Antibody variants against CutA

The target is the divalent-cation tolerance protein CutA: MSKYGIVLTTFENEKQAEPVINEIIKNKLAACIQEIKIKSHYIWKDELCHDDEILVLIKTRKEVYPELEKKLLELHPYETPEILMVDAEKGSKAYLAWIDEQTGKG

The starting antibody Fv, with heavy and light chains each numbered sequentially: VH: QVQLVQSGAEVKKPGASVKVSCKAFGYTFTKFNIHWVRQAPGQGLEWVGWINPESGETRYAQKFQGRVTMTRDTSISTAYMELSRLRSDDTAVYYCARPLDKKNLKVIGYWGQGTMVTVSS VL: DIQMTQSPSSVSASVGDRVTIACQASQSVGYDLNWYQQRPGKAPQLLIYKAFNLNSGVPSRFSGSGSGTDFTLTINSLQPEDFATYYCQQYNTEPYTFGGGTKLEIK

This is the structural model for those sequences.
């Protein structure tokens, strides 16, 4: 029943991700966004695919998610981008309070 | 290396039909829609529509509905655009084109060399 | 249909100049805006997609900006090979529509 979560999305590279990340932070839709280089494996139209991508971890409140999702869908270059929220079951008190502050709660 | 190779120039009289071909190389033909875009001499670009080569589904700009037919032959990786009841204002270079990649399916990123279609009496 | 208006219709500039080209949509297209370069007698080539993303192999002197209805293509330090016509194109709503073009002439 946490009020907090991590939204996952991916980009082709850091250059593609940067303007989207900056817009999300500027609009107070996230407290922190982290980037990780990943390899993605999946089937697309019966072909096994392997992509080098950037995984983006967006720390925010669940209450913000609808607006964050809308913004991501508007800005994301991919036709069908990954947008998934994972529950942040527990966190340190100071860090969770900081997420509240950075996302406009206070 | 993705390549789209189109059929040669055509000269037609008003009222006739023309069928332009577009052969795909360097990728699996059925995985990407083929768009058609035309350009009248000295003019800008005009989107005609697309075909899904896997299903045969088509989408046409309303301006061309009823006069354009897009088809494909998956055995030879070739898309076709047929325009009927030709008028002089159909004189244009006709391009086929393909999406940039699997992550950007609505972004036209590769173009054929173009086929000049001239309609004159 | 969404009307795309480009300005100026032509521009004459020198090598090394900074050139900007504007594109205005009749209604919001979000970020669904491409820029194409077309050299005389050649097919269009994709420069920028989704308003600001450079296509692979496009020199960094090209950049795109804007959202909604107003978009800009910028060429920093103009080169002789940049002589061409430039088109914006929206893909938010079918039919996809193109601007009227901006012809760039190099002195």
């Amino acid at each position: 029943m946490s009020k907090y979560g991590i939204v996952l999305t991916t980009f082709e590279n850091e250059k593609q991700a940067e303007p989207v990340i900056n817009e999300i932070i500027k609009n107070k839709l996230a407290a922190c966004i982290q980037e990780i280089k990943i390899k993605s494996h999946y089937i697309w139209k019966d072909e096994l695919c392997h992509d080098d991508e950037i995984l983006v971890l967006i720390k925010t409140r669940k209450e913000v998610y609808p607006e964050l999702e809308k913004k991501l869908l508007e800005l994301h270059p991919y036709e069908t981008p990954e947008i998934l929220m994972v529950d942040a079951e527990k966190g340190s008190k100071a860090y969770l309070a900081w997420i509240d502050e950075q996302t406009g709660k206070g | 290396q993705v390549q789209l190779v189109q059929s040669g120039a055509e000269v037609k009289k008003p009222g006739a039909s023309v069928k332009v071909s577009c052969k795909a190389f360097g990728y699996t033909f059925t995985k990407f829609n083929i768009h058609w875009v035309r350009q009248a001499p000295g003019q800008g670009l005009e989107w005609v529509g697309w075909i899904n080569p896997e299903s045969g589904e088509t989408r046409y700009a309303q301006k061309f509905q009823g006069r354009v037919t897009m088809t494909r032959d998956t055995s030879i990786s070739t898309a076709y655009m047929e325009l009927s009841r030709l008028r002089s204002d159909d004189t244009a270079v006709y391009y086929c084109a393909r999406p940039l990649d699997k992550k950007n399916l609505k972004v036209i990123g590769y173009w054929g060399q173009g086929t000049m279609v001239t309609v004159s009496s | 249909d969404i009307q795309m208006t480009q300005s100026p219709s032509s521009v004459s500039a020198s090598v090394g100049d900074r050139v900007t080209i504007a594109c205005q949509a009749s209604q919001s297209v979000g970020y669904d805006l491409n820029w194409y370069q077309q050299r005389p007698g050649k097919a269009p080539q994709l420069l920028i997609y989704k308003a600001f993303n450079l296509n692979s192999g496009v020199p960094s002197r090209f950049s795109g900006s804007g959202s909604g209805t107003d978009f800009t293509l910028t060429i920093n330090s103009l080169q002789p090979e940049d002589f061409a016509t430039y088109y914006c194109q929206q893909y938010n709503t079918e039919p996809y529509t193109f601007g009227g073009g901006t012809k760039l002439e190099i002195k």

Every structure and binding outcome here is computed rather than measured.

1. The first candidate swaps light tyrosine 49 to leucine, replacing a framework residue that hydrogen-bonds to target Gln16. Is it true that this should bind more poorly? Prediction: no, binding is comparable. Leu49 makes no lasting contact, while light Phe52 picks up target Val20. The hydrogen bond seems dispensable, and the starting design remains the parent.

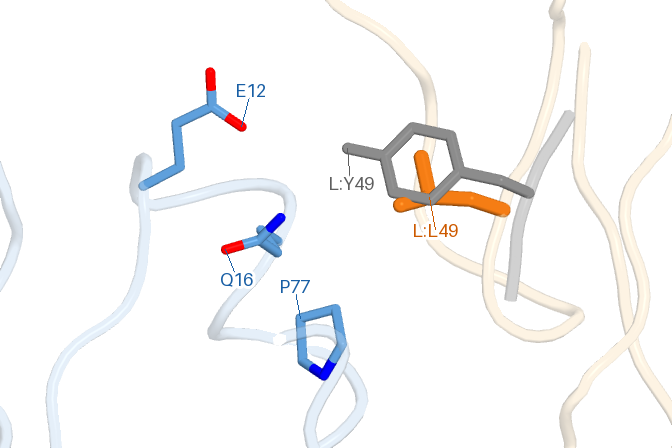
Light tyrosine 49 (gray) to leucine (orange), with target Glu12, Gln16 and Pro77 (blue). Here and below, any dashes link polar atoms that lie close in one sampled model; a bond that most other predictions lack is treated as absent in the text.

2. Heavy Phe32, in CDR-H1, rests against target Trp44. Is swapping phenylalanine 32 to tyrosine bad news for predicted binding? Prediction: neither good nor bad. Tyrosine meets the same tryptophan, and its extra hydroxyl appears to add nothing.

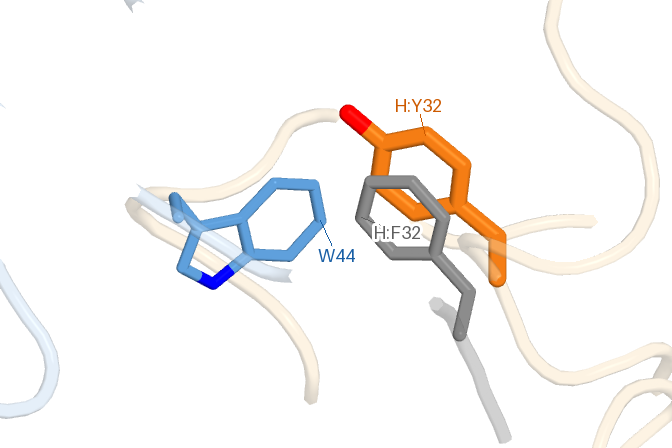
Heavy phenylalanine 32 to tyrosine, with target Trp44.

3. Heavy Lys31 lies against target Trp44 and Lys45, hydrogen-bonds to the latter through its backbone, and forms a salt bridge with target Glu47. Might swapping lysine 31 to arginine weaken modelled binding? Prediction: not weaker, just equivalent. Arginine keeps the charge and all these contacts, and its added packing against Glu47 brings no evident benefit.

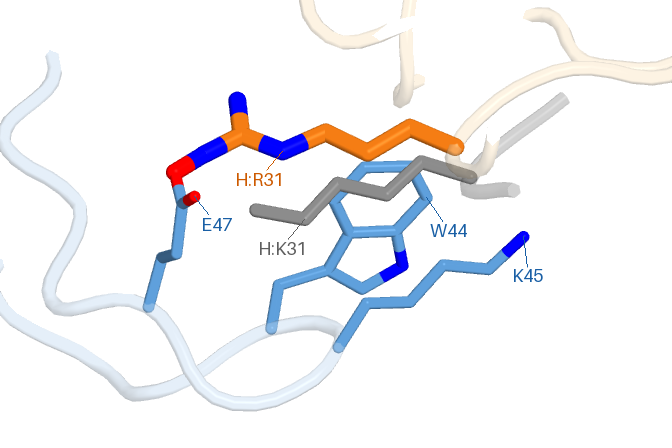
Heavy lysine 31 to arginine, with target Trp44, Lys45 and Glu47.

4. Heavy Lys102, in CDR-H3, lies across target strand residues Tyr42, Trp44 and Cys49 and pairs with target Asp51. Does swapping lysine 102 to isoleucine favor or disfavor computed binding? Prediction: it disfavors binding. No reliable pose emerges, so the new contacts are unknown. Losing the salt bridge is a plausible cause.

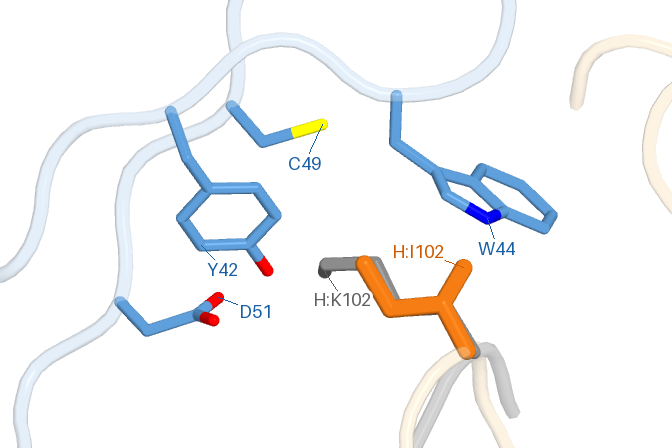
Heavy lysine 102 to isoleucine, with target Tyr42, Trp44, Cys49 and Asp51.

5. This candidate swaps heavy lysine 31 to histidine, at the position touching target Trp44, Lys45 and Glu47. Is it expected to be a weaker binder? Prediction: no, a stronger one, and it becomes the parent. His31 loses the salt bridge but packs against all three residues, keeps its backbone hydrogen bond and adds another to the backbone of Lys45. Heavy Thr28 also gains a hydrogen bond to Glu47. Since arginine packs similarly without benefit, the new bonds are the likelier explanation.

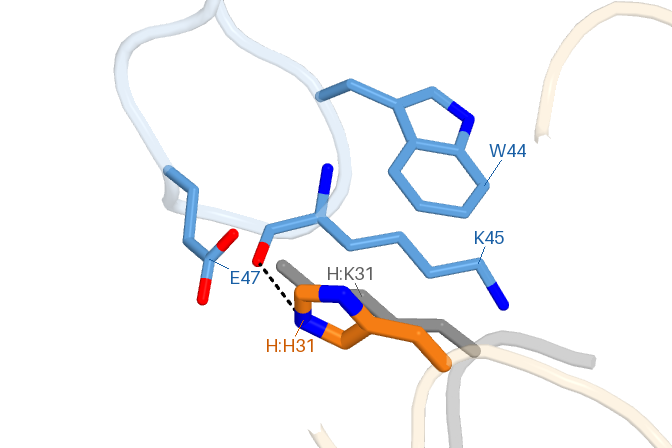
Heavy lysine 31 to histidine, with target Trp44, Lys45 and Glu47.

6. Heavy Lys103 forms salt bridges with target Asp51 and Glu53, leans on target Tyr78 and bonds backbone to backbone with target Glu79. Should swapping lysine 103 to histidine keep, gain or lose binding? Prediction: likely to keep it. The Tyr78 and Glu79 contacts survive, while both salt bridges go and heavy Lys102 leaves target Cys49. Those bridges may contribute little overall. The parent stays.

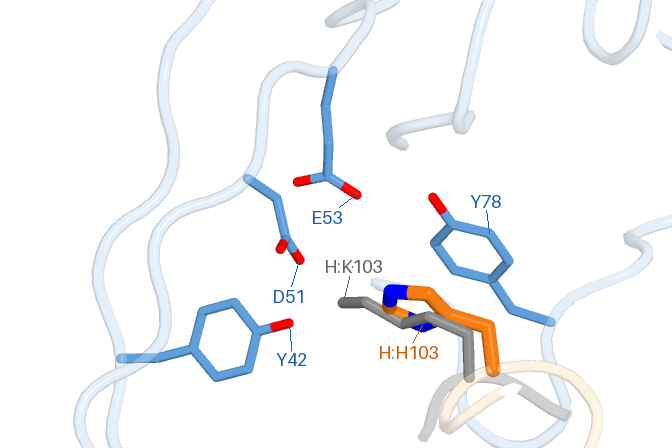
Heavy lysine 103 to histidine, with target Asp51, Glu53 and Tyr78.

7. In the parent, heavy Lys102 hydrogen-bonds to target Tyr42, besides its strand packing and salt bridge. Would a colleague be justified in expecting poorer binding from swapping lysine 102 to arginine? Prediction: no, binding is comparable. Arginine reproduces these contacts, probably because it is also long and positive, although heavy His31 loses a bond to the backbone of target Lys45.

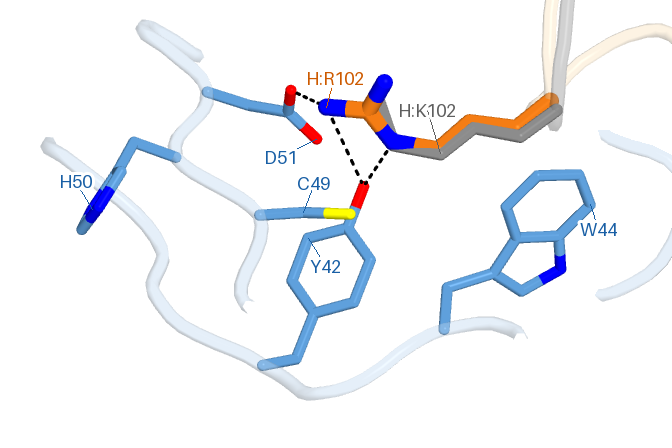
Heavy lysine 102 to arginine, with target Tyr42, Trp44, Cys49 and Asp51.

8. At the same site, against target Tyr42, Trp44, Cys49 and Asp51, this candidate swaps heavy lysine 102 to tryptophan. Is that bad news for modelled binding? Prediction: yes, very bad news. There is no trustworthy pose to inspect, but a bulky, neutral ring cannot form the salt bridge and may fit poorly.

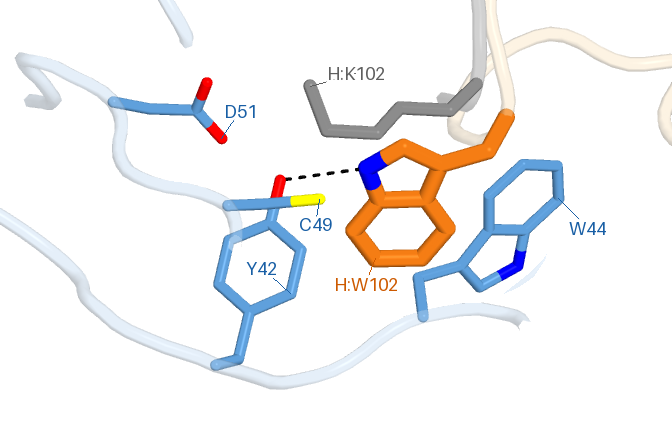
Heavy lysine 102 to tryptophan, with target Tyr42, Trp44, Cys49 and Asp51.

9. Two swaps arrive together: heavy aspartate 101 to asparagine and heavy lysine 103 to histidine. Asp101 has no stable partner in the parent, while Lys103 touches target Asp51, Glu53, Tyr78 and Glu79. Might the pair weaken predicted binding? Prediction: it strengthens binding, in fact, and both swaps carry forward. Asn101 also lacks a stable partner, and His103 retains only Tyr78 and Glu79, so contacts do not explain the gain. His103 alone makes little difference, which points to Asn101 or the combination. Removing a negative charge may help, since Asp101 sits near target Glu12 in the starting design.

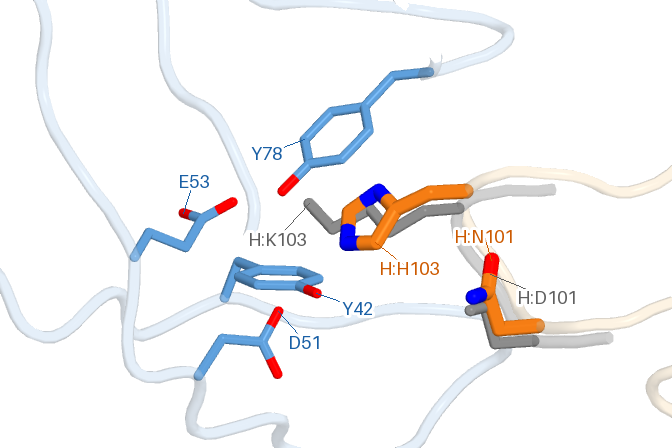
Heavy aspartate 101 to asparagine and lysine 103 to histidine, with target Asp51, Glu53 and Tyr78.

10. Heavy Leu105 touches target Trp44 and hydrogen-bonds through its backbone to target Glu79. Is swapping leucine 105 to glycine expected to keep, gain or lose binding? Prediction: likely to keep it. The packing disappears but the backbone bond remains, suggesting that this side chain matters little.

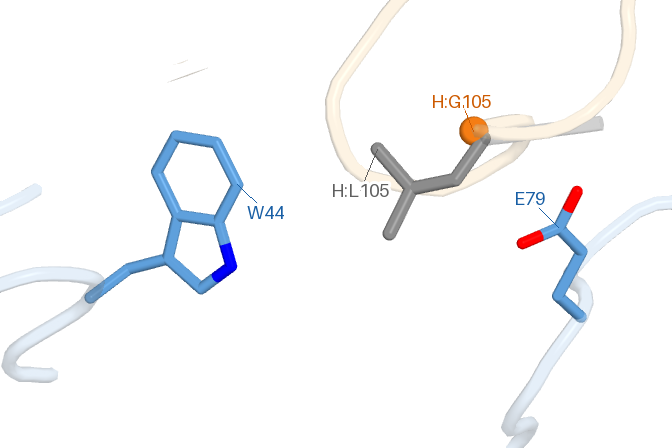
Heavy leucine 105 to glycine, with target Trp44 and Glu79.

11. This candidate swaps heavy asparagine 104 to phenylalanine and light tyrosine 49 to asparagine. Asn104 only grazes target Pro77 and Tyr78, while Tyr49 bonds to target Gln16. Is it fair to expect poorer binding? Prediction: no, binding is comparable, and neither swap is kept. Phe104 packs against target Glu12, Pro77 and Tyr78, while Asn49 loses the bond and just brushes Pro77. Heavy His103 gains a bond to target Asp51, and light Asn53 settles against Gln16 and Pro77. Gains and losses may cancel, but the two effects cannot be separated.

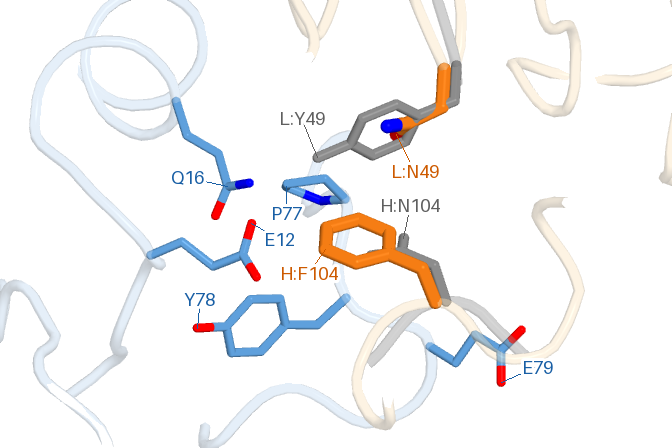
Heavy asparagine 104 to phenylalanine and light tyrosine 49 to asparagine, with target Glu12, Gln16, Pro77 and Tyr78.

12. Light Asn53, in CDR-L2, makes glancing contact with target Gln16 and Pro77. Does swapping asparagine 53 to proline favor or disfavor computed binding? Prediction: it disfavors binding. Proline packs more fully against both residues, so the contacts do not account for the loss. Its rigid ring may strain the binder's loop.

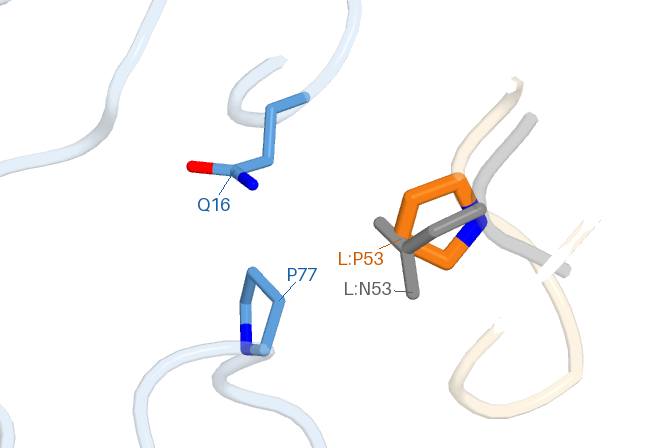
Light asparagine 53 to proline, with target Gln16 and Pro77.

13. Light Lys50 hydrogen-bonds to the backbones of target Glu74 and His76 and lies along target Leu75, His76 and Pro77. Is it true that swapping lysine 50 to isoleucine should weaken binding? Prediction: yes, by a large margin. Ile50 touches only Pro77, and heavy Leu105 loses target Trp44. Lysine's amino group probably suits the exposed carbonyls where the target helix ends, and isoleucine's side chain cannot bond to them.

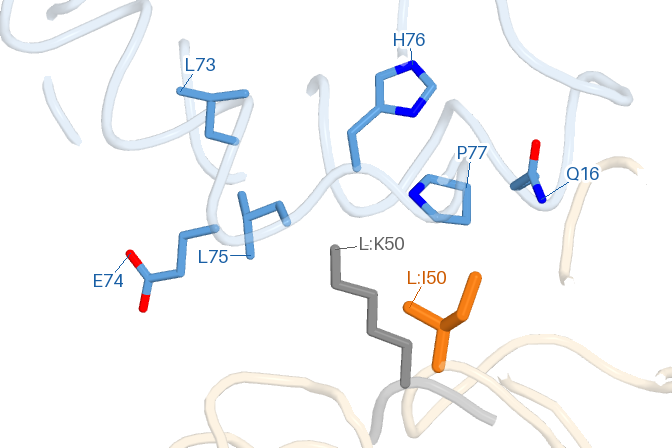
Light lysine 50 to isoleucine, with target Glu74, Leu75, His76 and Pro77.

14. Heavy Asn104 scarcely reaches target Pro77 and Tyr78. Is swapping asparagine 104 to methionine bad news for predicted binding? Prediction: no, it is good news, and this becomes the parent. Met104 and light Tyr49 now both rest on Pro77. Heavy His103 gains a hydrogen bond to target Asp51, and heavy Lys106 a salt bridge with target Glu79, though heavy Leu105 loses its bond to Glu79. A flexible, nonpolar side chain plausibly suits the proline ring and helps its neighbors settle.

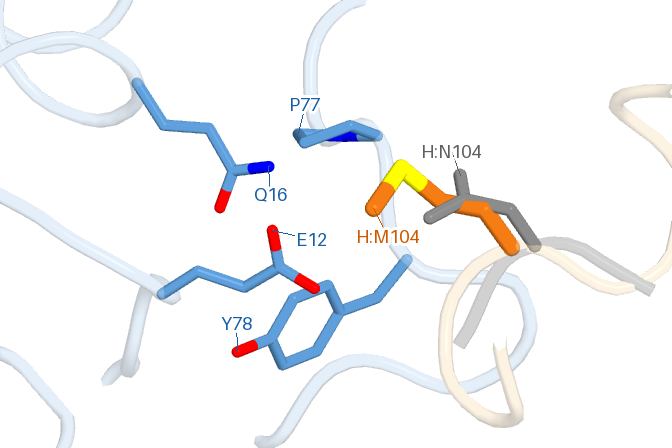
Heavy asparagine 104 to methionine, with target Pro77 and Tyr78.

15. Heavy Lys102 still engages target Tyr42, Trp44, Cys49 and Asp51. Does swapping lysine 102 to valine make modelled binding weaker? Prediction: yes, weaker. Valine reaches only Trp44, and heavy Phe32 loses that same residue. A new salt bridge between heavy Glu54 and target Lys45 does not make up the difference. Valine apparently lacks the reach and charge this site prefers.

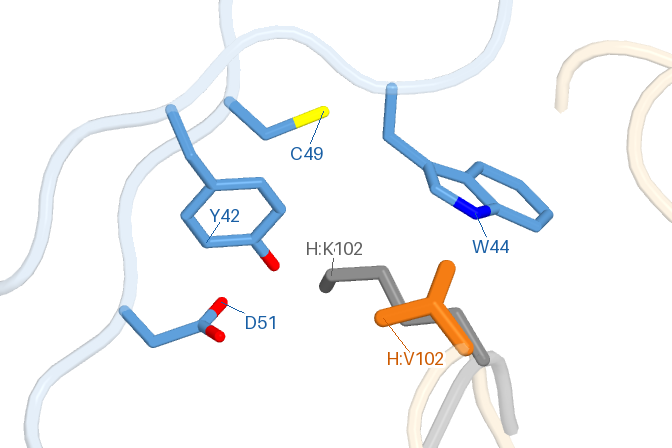
Heavy lysine 102 to valine, with target Tyr42, Trp44, Cys49 and Asp51.

16. The parent's heavy Phe32 sits against target Trp44. Does swapping phenylalanine 32 to proline favor or disfavor predicted binding? Prediction: it disfavors binding. Pro32 holds no consistent contact with the target. Because tyrosine is tolerated here, the missing aromatic ring is a likely cause, though proline may also distort the loop.

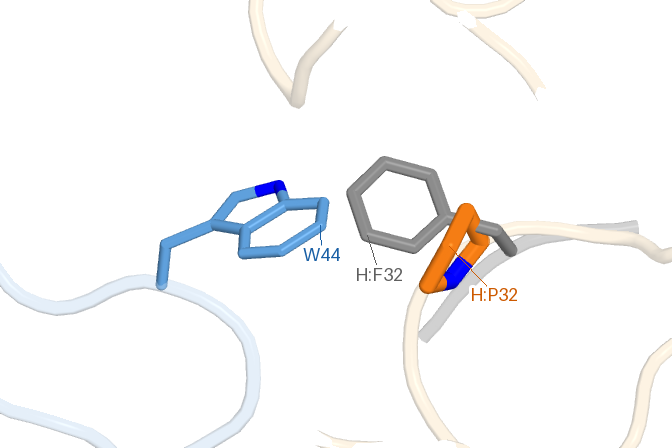
Heavy phenylalanine 32 to proline, with target Trp44.

The best design is candidate 14, which carries heavy His31, Asn101, His103 and Met104. Its predicted binding is far better than the starting design's, and its modelled interface is moderately confident.

Its sequence: VH: QVQLVQSGAEVKKPGASVKVSCKAFGYTFTHFNIHWVRQAPGQGLEWVGWINPESGETRYAQKFQGRVTMTRDTSISTAYMELSRLRSDDTAVYYCARPLNKHMLKVIGYWGQGTMVTVSS VL: DIQMTQSPSSVSASVGDRVTIACQASQSVGYDLNWYQQRPGKAPQLLIYKAFNLNSGVPSRFSGSGSGTDFTLTINSLQPEDFATYYCQQYNTEPYTFGGGTKLEIK

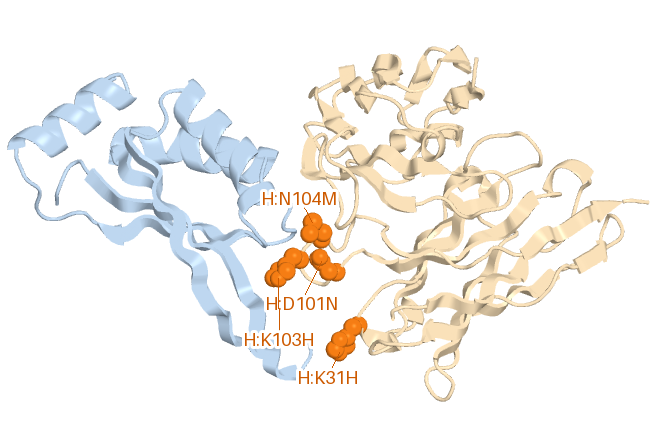
The final complex, with the target pale blue, the binder pale orange and side chains that differ from the start as orange spheres.

Along CutA's strands, the predictions favor a long, positive side chain at heavy 102, either lysine or arginine, that crosses target Tyr42, Trp44 and Cys49 and pairs with Asp51. They also favor an aromatic ring at heavy 32 against target Trp44, and histidine at heavy 31 bonding to the backbone of target Lys45. Around target Pro77, they favor lysine at light 50 to bond with the nearby target backbone, and methionine at heavy 104 for packing. Neutral heavy Asn101 is preferred in combination with heavy His103, while light 49 and heavy 105 tolerate the smaller residues tried. The predictions argue against hydrophobic replacements for the lysines at heavy 102 and light 50, and against proline at heavy 32 or light 53.